Engineer: This site on ribosome maturation factor RimM mixes exposed hydrophobic side chains with charged and polar loops. How does a small helical binder cover the former while accommodating the latter?

Target: MNDRLVVIGEIARPHGLRGEMRVTPLTDHPERFERVTDCVLWDQARDTRERCRVTGARRQGAAVLLSLAGCETVEAASALVGRLVALPEAEALPLTPGRFYPWQLEGCRVLTDDGREVGRVTRIERSAAQDLWVVGDGARELLIPAVAEIVLEVDLAGGRVVIRPPDGLLDL

Starting binder: QRKFSLAELRREMVPAIRRAGMSSRAAAERWADYWAPIFRDLVRAIQRRPDMSPEQVRSLMDGFARTIVEAHRRQ

Analyst: It presents its second and third helices to the site. All structures and outcomes here come from computation rather than experiment.

Engineer: What does Asp41→Tyr/Thr67→Phe/Glu70→Tyr do to the binder?

Analyst: The modelled interaction gets weaker. Asp41, on helix 2, originally hydrogen-bonds to target Ser127, while on helix 3 Thr67 meets target Pro166 and Glu70 grazes target Arg164. The variant cannot be placed reliably, so crowding by the new rings is only a guess.

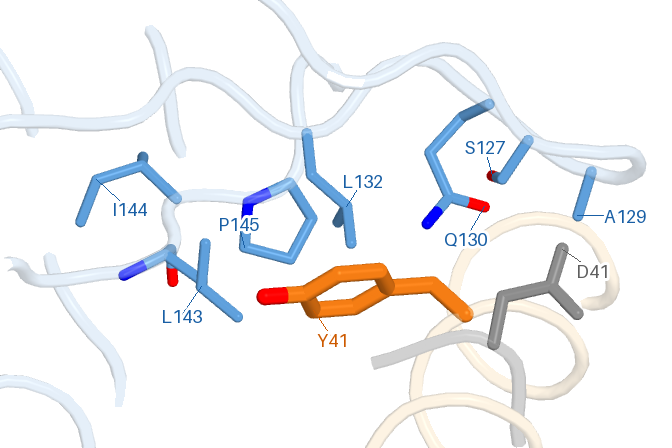
Asp41→Tyr overlaid on the earlier pose near target Ser127 and Gln130, with the old side chain gray, the new one orange and target residues blue. Only one of the repeated predictions is pictured each time, with dashes for its possible hydrogen bonds; only those that persist from model to model count as bonds in the text.

Engineer: And Ile38→Leu/Phe64→Ala/Ala71→Leu?

Analyst: It comes out far behind in the prediction, with no dependable placement. Ile38, on helix 2, normally covers target Gln130 and Pro145. On helix 3, Phe64 covers target Pro166 and Leu169, and Ala71 meets target Glu149. Removing the phenyl ring could leave a hydrophobic gap.

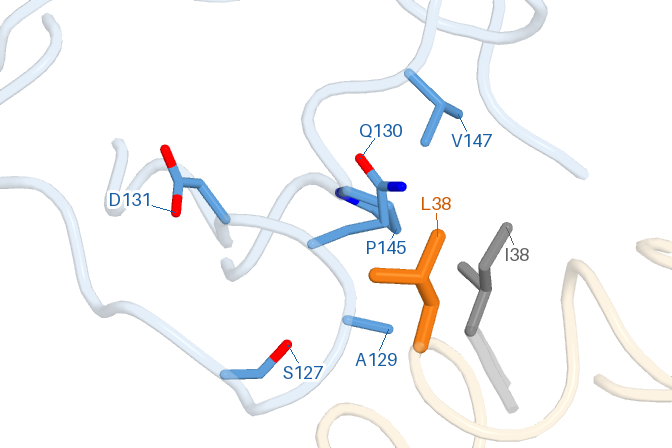
Ile38→Leu near target Gln130 and Pro145.

Engineer: What about Tyr34→Leu/Arg66→Asn?

Analyst: The pair is predicted to be harmless but no help. On helix 3, Asn66 replaces a salt bridge to target Asp167 with a hydrogen bond. Tyr34, on helix 2, skims target Val147 and Glu149, whereas Leu34 meets target Val7 and Trp42, and binder Arg30 gains a salt bridge to target Glu10. Gains may offset losses.

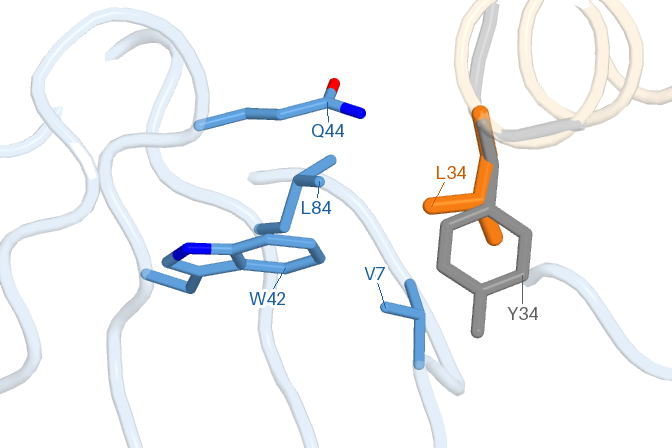
Tyr34→Leu near target Val7 and Trp42, with the old binder overlaid on the new pose.

Engineer: How does Ser5→Thr/Arg49→His fare?

Analyst: It is favored by the calculation and becomes the best design so far. Both positions lie in loops. Arg49 only brushes target Glu141, and neither new residue holds a steady contact, so the interface offers no explanation.

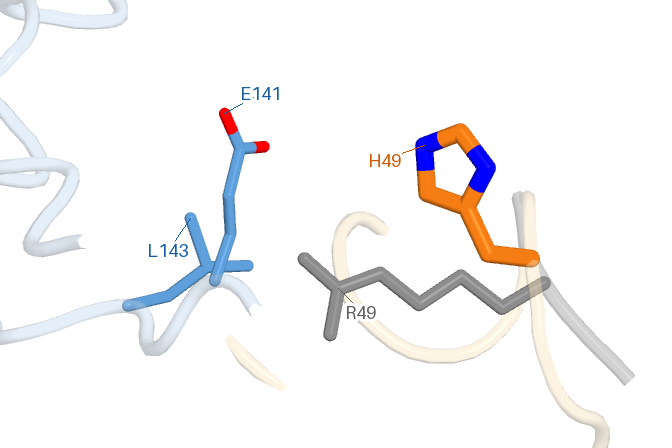
Arg49→His near target Glu141 and Leu143.

Engineer: On that background, Trp35→Val/Ala71→Arg?

Analyst: The modelled interaction gets much weaker. Trp35, on helix 2, spans target Val147, Glu149 and Ile150. Valine may be too small for that, and arginine too bulky where Ala71 meets target Glu149, despite the opposite charges. The variant's position is too uncertain to tell.

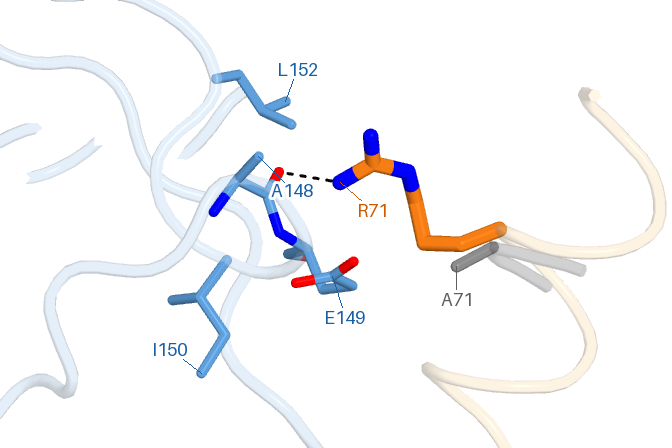
Ala71→Arg near target Glu149 and Ile150.

Engineer: What happens with Asp41→Leu/Arg48→Lys?

Analyst: The calculation strongly disfavors it and finds no trustworthy arrangement. Leucine cannot make Asp41's hydrogen bonds to target Ser127 and the backbone of target Ala128 and Ala129. Lysine keeps the charge with which Arg48, on helix 2, pairs with target Glu125, making leucine the likelier suspect.

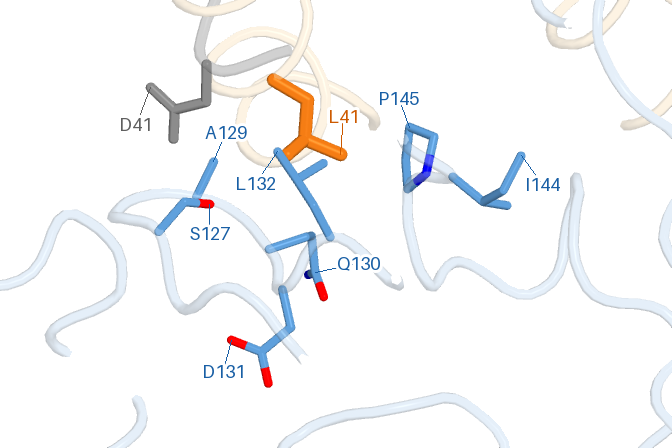
Asp41→Leu overlaid on the earlier pose near target Ser127 and Ala129.

Engineer: And Tyr34→Arg alone?

Analyst: This comes out ahead in the prediction and is carried forward. Where tyrosine hardly reaches target Val147 and Glu149, arginine forms a salt bridge with Glu149. With nothing else mutated, that charge pairing is the probable reason.

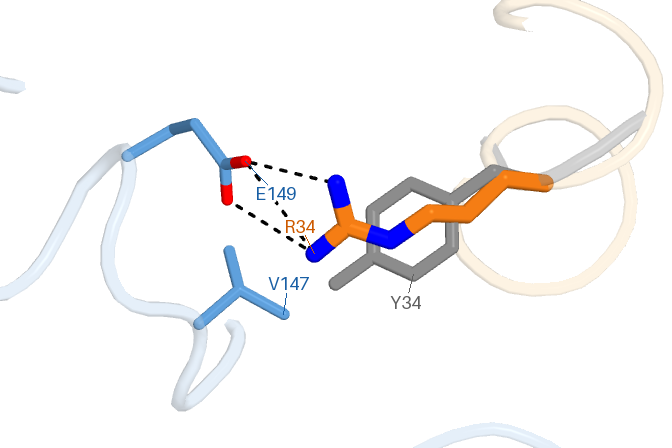
Tyr34→Arg near target Val147 and Glu149.

Engineer: What of Asp41→His/Glu70→Met/Ala71→Leu?

Analyst: The combination is predicted to be very harmful, and its placement is unresolved. Glu70 has no lasting contact to lose. Histidine may fit the target's Ser127 loop less well than aspartate, and leucine may crowd target Glu149, but these effects cannot be separated.

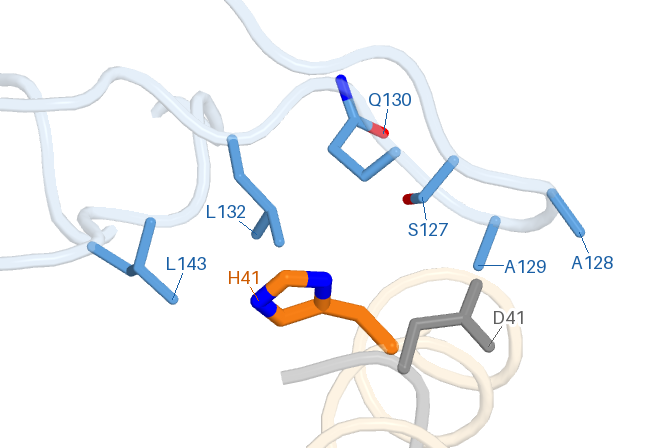
Asp41→His overlaid on the earlier pose near target Ser127, Ala128 and Ala129.

Engineer: How about Trp35→Phe/His49→Arg/Met52→Phe?

Analyst: The modelled interaction gets much stronger, making this the best design so far. Phe35 keeps target Val147 and Glu149 but gives up target Ile150, which binder Phe64 picks up. Unlike histidine, the restored Arg49 hydrogen-bonds to the backbone of target Glu141 and Leu172. Loop residue 52 loses its faint touch on target Leu172, and binder Arg48 loses its salt bridge. Better ring packing and loop anchoring are plausible, but no single mutation can be credited.

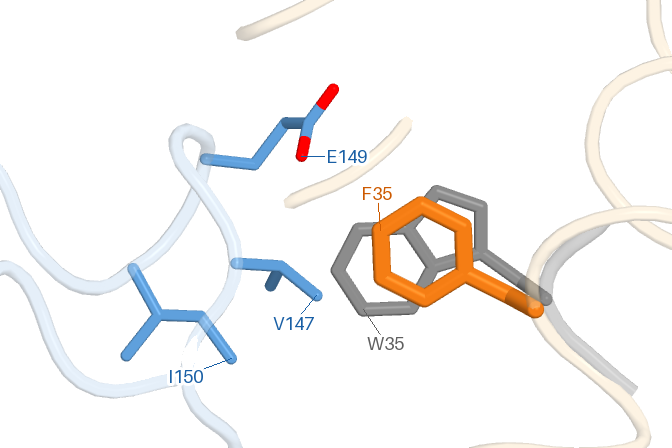
Trp35→Phe near target Val147, Glu149 and Ile150.

Engineer: From there, Thr67→His?

Analyst: The prediction is essentially unchanged, so threonine stays. Histidine keeps target Pro166 and adds hydrogen bonds to the backbone of target Glu149 and Arg164, while binder Phe64 loses target Pro145. The new bonds may merely replace bonds to water.

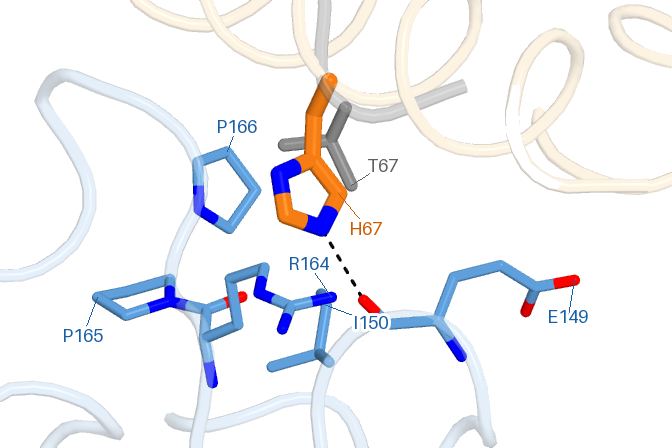
Thr67→His near target Glu149, Arg164 and Pro166.

Engineer: And Asp41→Met/Ala45→Glu/Leu60→Ser?

Analyst: That falls far behind in the prediction. Met41 touches target Ser127 without the hydrogen bond. On helix 2, Ala45 grazes target Leu132 and Leu143, whereas Glu45 presses a charge against them, near the similarly charged target Glu125. On helix 3, Leu60 covers target Gly168, Leu169 and Leu172, but serine scarcely reaches Leu172. Each could contribute.

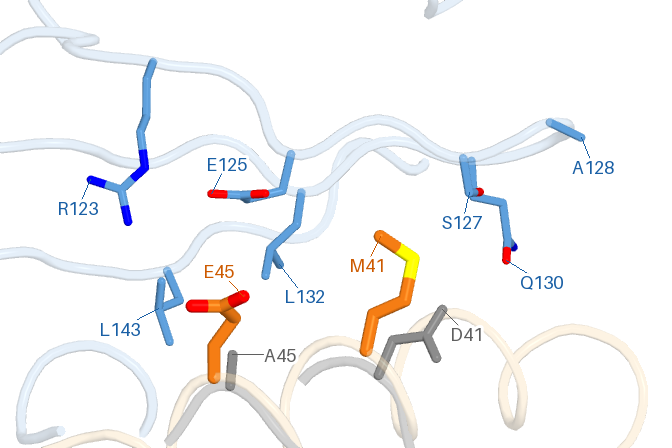
Asp41→Met and Ala45→Glu near target Glu125, Ser127, Leu132 and Leu143.

Engineer: What does Pro15→Glu/Thr67→Phe give?

Analyst: The calculation is indifferent, and neither is kept. Position 15, on helix 1, has no steady contact either way. Phe67 extends beyond target Pro166 to Glu149, Ile150, Arg164 and Pro165, but binder Phe64 loses target Pro145 and Ile150. The rings seem to compete for surface.

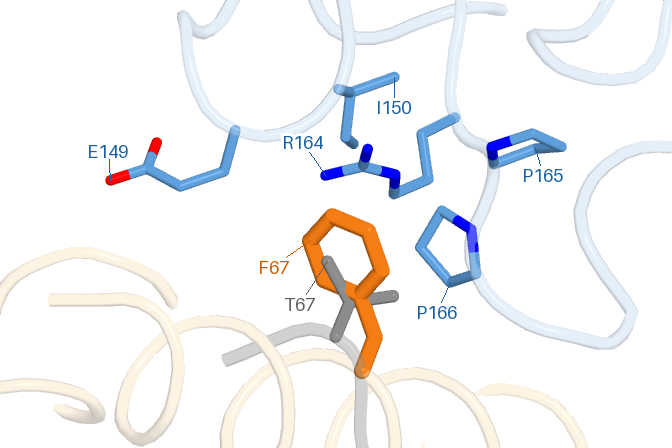
Thr67→Phe near target Ile150, Pro165 and Pro166.

Engineer: What about Leu60→Met/Phe64→Trp/Thr67→Ile?

Analyst: It is strongly disfavored by the calculation. Trp64 retains phenylalanine's partners and Ile67 adds target Glu149 and Arg164, but Met60 loses target Leu169. Binder Phe35 also slips off target Val147, and Ala71 off target Glu149. The larger ring may prop the surfaces apart.

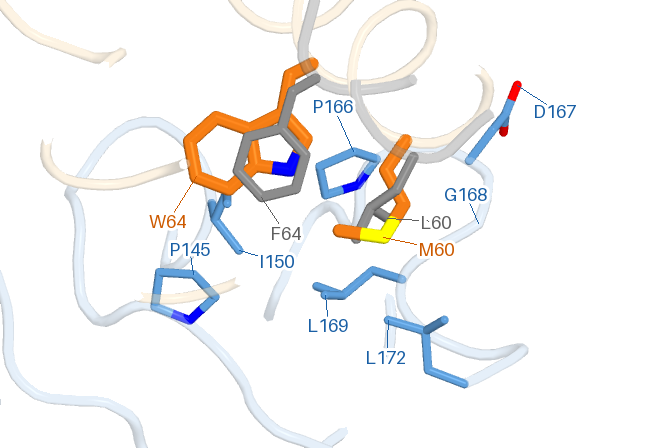
Phe64→Trp and Leu60→Met near target Pro145, Pro166, Leu169 and Leu172.

Engineer: And Ile38→Tyr/Phe64→Gln/Arg74→Glu?

Analyst: Predicted binding is much weaker, with no reliable pose. Glu74, on helix 3, should relieve the repulsion between Arg74 and target Arg164. Any such benefit is presumably outweighed by polar glutamine replacing the ring on target Pro145, Ile150 and Pro166, or by bulky tyrosine where Ile38 meets Pro145.

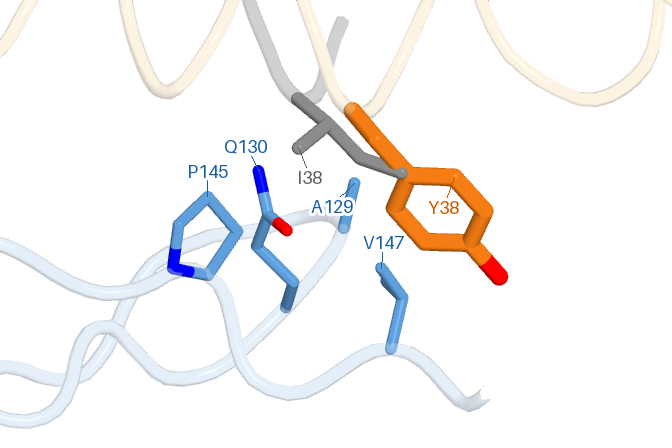
Ile38→Tyr near target Gln130 and Pro145.

Engineer: Does Asp51→Pro matter?

Analyst: It is predicted to be neutral and is not adopted. Neither residue holds the target from this loop position. Binder Phe52 takes over target Leu172 from Ile46, and Arg49 loses its bond to target Glu141, suggesting a small rearrangement without net gain.

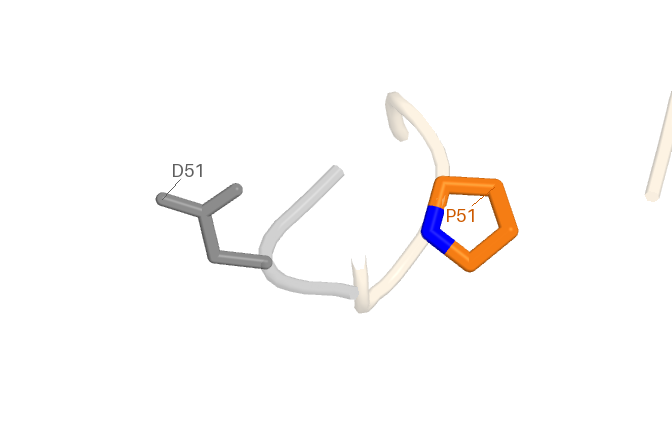
Asp51→Pro, with the old binder overlaid on the new pose and no target residue close enough to draw.

Engineer: How does Ile38→Leu/Arg49→Asn/Phe64→Tyr do?

Analyst: The modelled interaction weakens sharply, and the binder shifts. Leu38 loses target Pro145, Asn49 lacks arginine's backbone bonds, and Tyr64 leaves target Ile150 and Pro166, only skimming Pro145. Its hydroxyl may suit that nonpolar patch poorly, though the other mutations could be responsible.

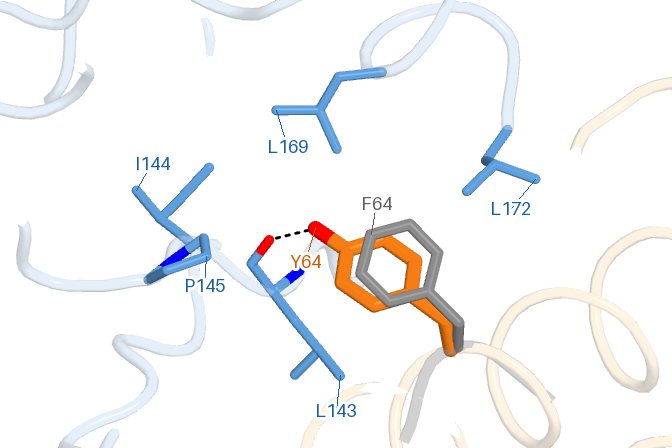
Phe64→Tyr near target Pro145 and Leu169, with the old binder overlaid on the new pose.

Engineer: And Leu42→Ala/Leu60→Tyr/Gly63→Glu?

Analyst: This is predicted to be very harmful, and the binder docks differently. Leu42, on helix 2, covers target Leu143 and Leu169, whereas Ala42 meets target Pro145. Tyr60 leaves the target's Leu169 region for Gln130. Gly63, on helix 3, lies near target Pro166 and Asp167, but Glu63 ends up at target Ser127. Disrupted leucine packing or repulsion from Asp167 could explain the move.

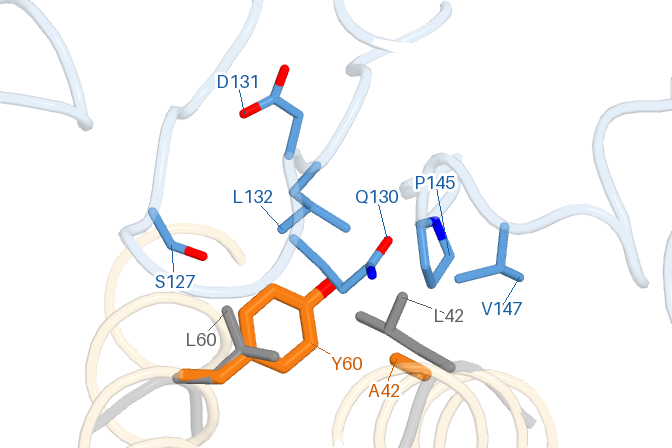
Leu60→Tyr and Leu42→Ala near target Gln130 and Pro145, with the old binder overlaid on the new pose.

Engineer: Which design is best overall?

Analyst: The one carrying Ser5→Thr/Tyr34→Arg/Trp35→Phe/Met52→Phe, with Arg49 restored. It comes out far ahead of the start, with a confidently predicted interface.

Final binder: QRKFTLAELRREMVPAIRRAGMSSRAAAERWADRFAPIFRDLVRAIQRRPDFSPEQVRSLMDGFARTIVEAHRRQ

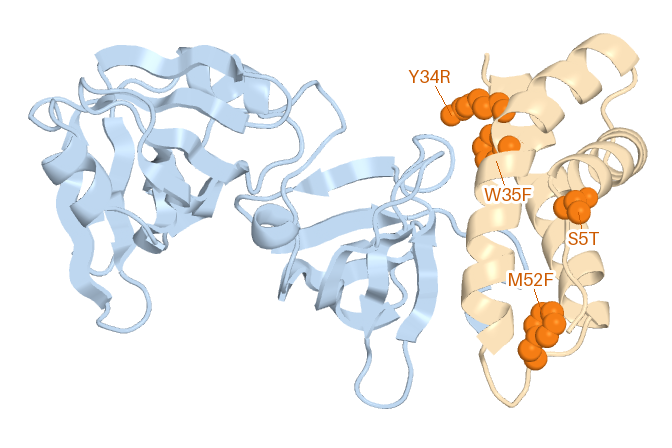
The final complex, with the target pale blue, the binder pale orange and side chains differing from the start as orange spheres.

Engineer: So what does this target want from a binder?

Analyst: The predictions favor a closely fitted hydrophobic center: binder Phe35 on target Val147, Ile38 on target Pro145, Phe64 on target Pro145, Ile150 and Pro166, and Leu42, Ile46 and Leu60 against the target's Leu143, Leu169 and Leu172 patch. Around it they favor polar partners: binder Arg34 for target Glu149, Asp41 for target Ser127, and Arg49 within reach of the target backbone. Binder position 67 tolerates larger side chains without gain.

They discourage replacing binder Asp41 or Phe64, reshaping Ile38 or Leu60, enlarging Ala71, and putting a charge against the target's leucines. Those warnings rest on combined mutations, so the individual culprits remain uncertain.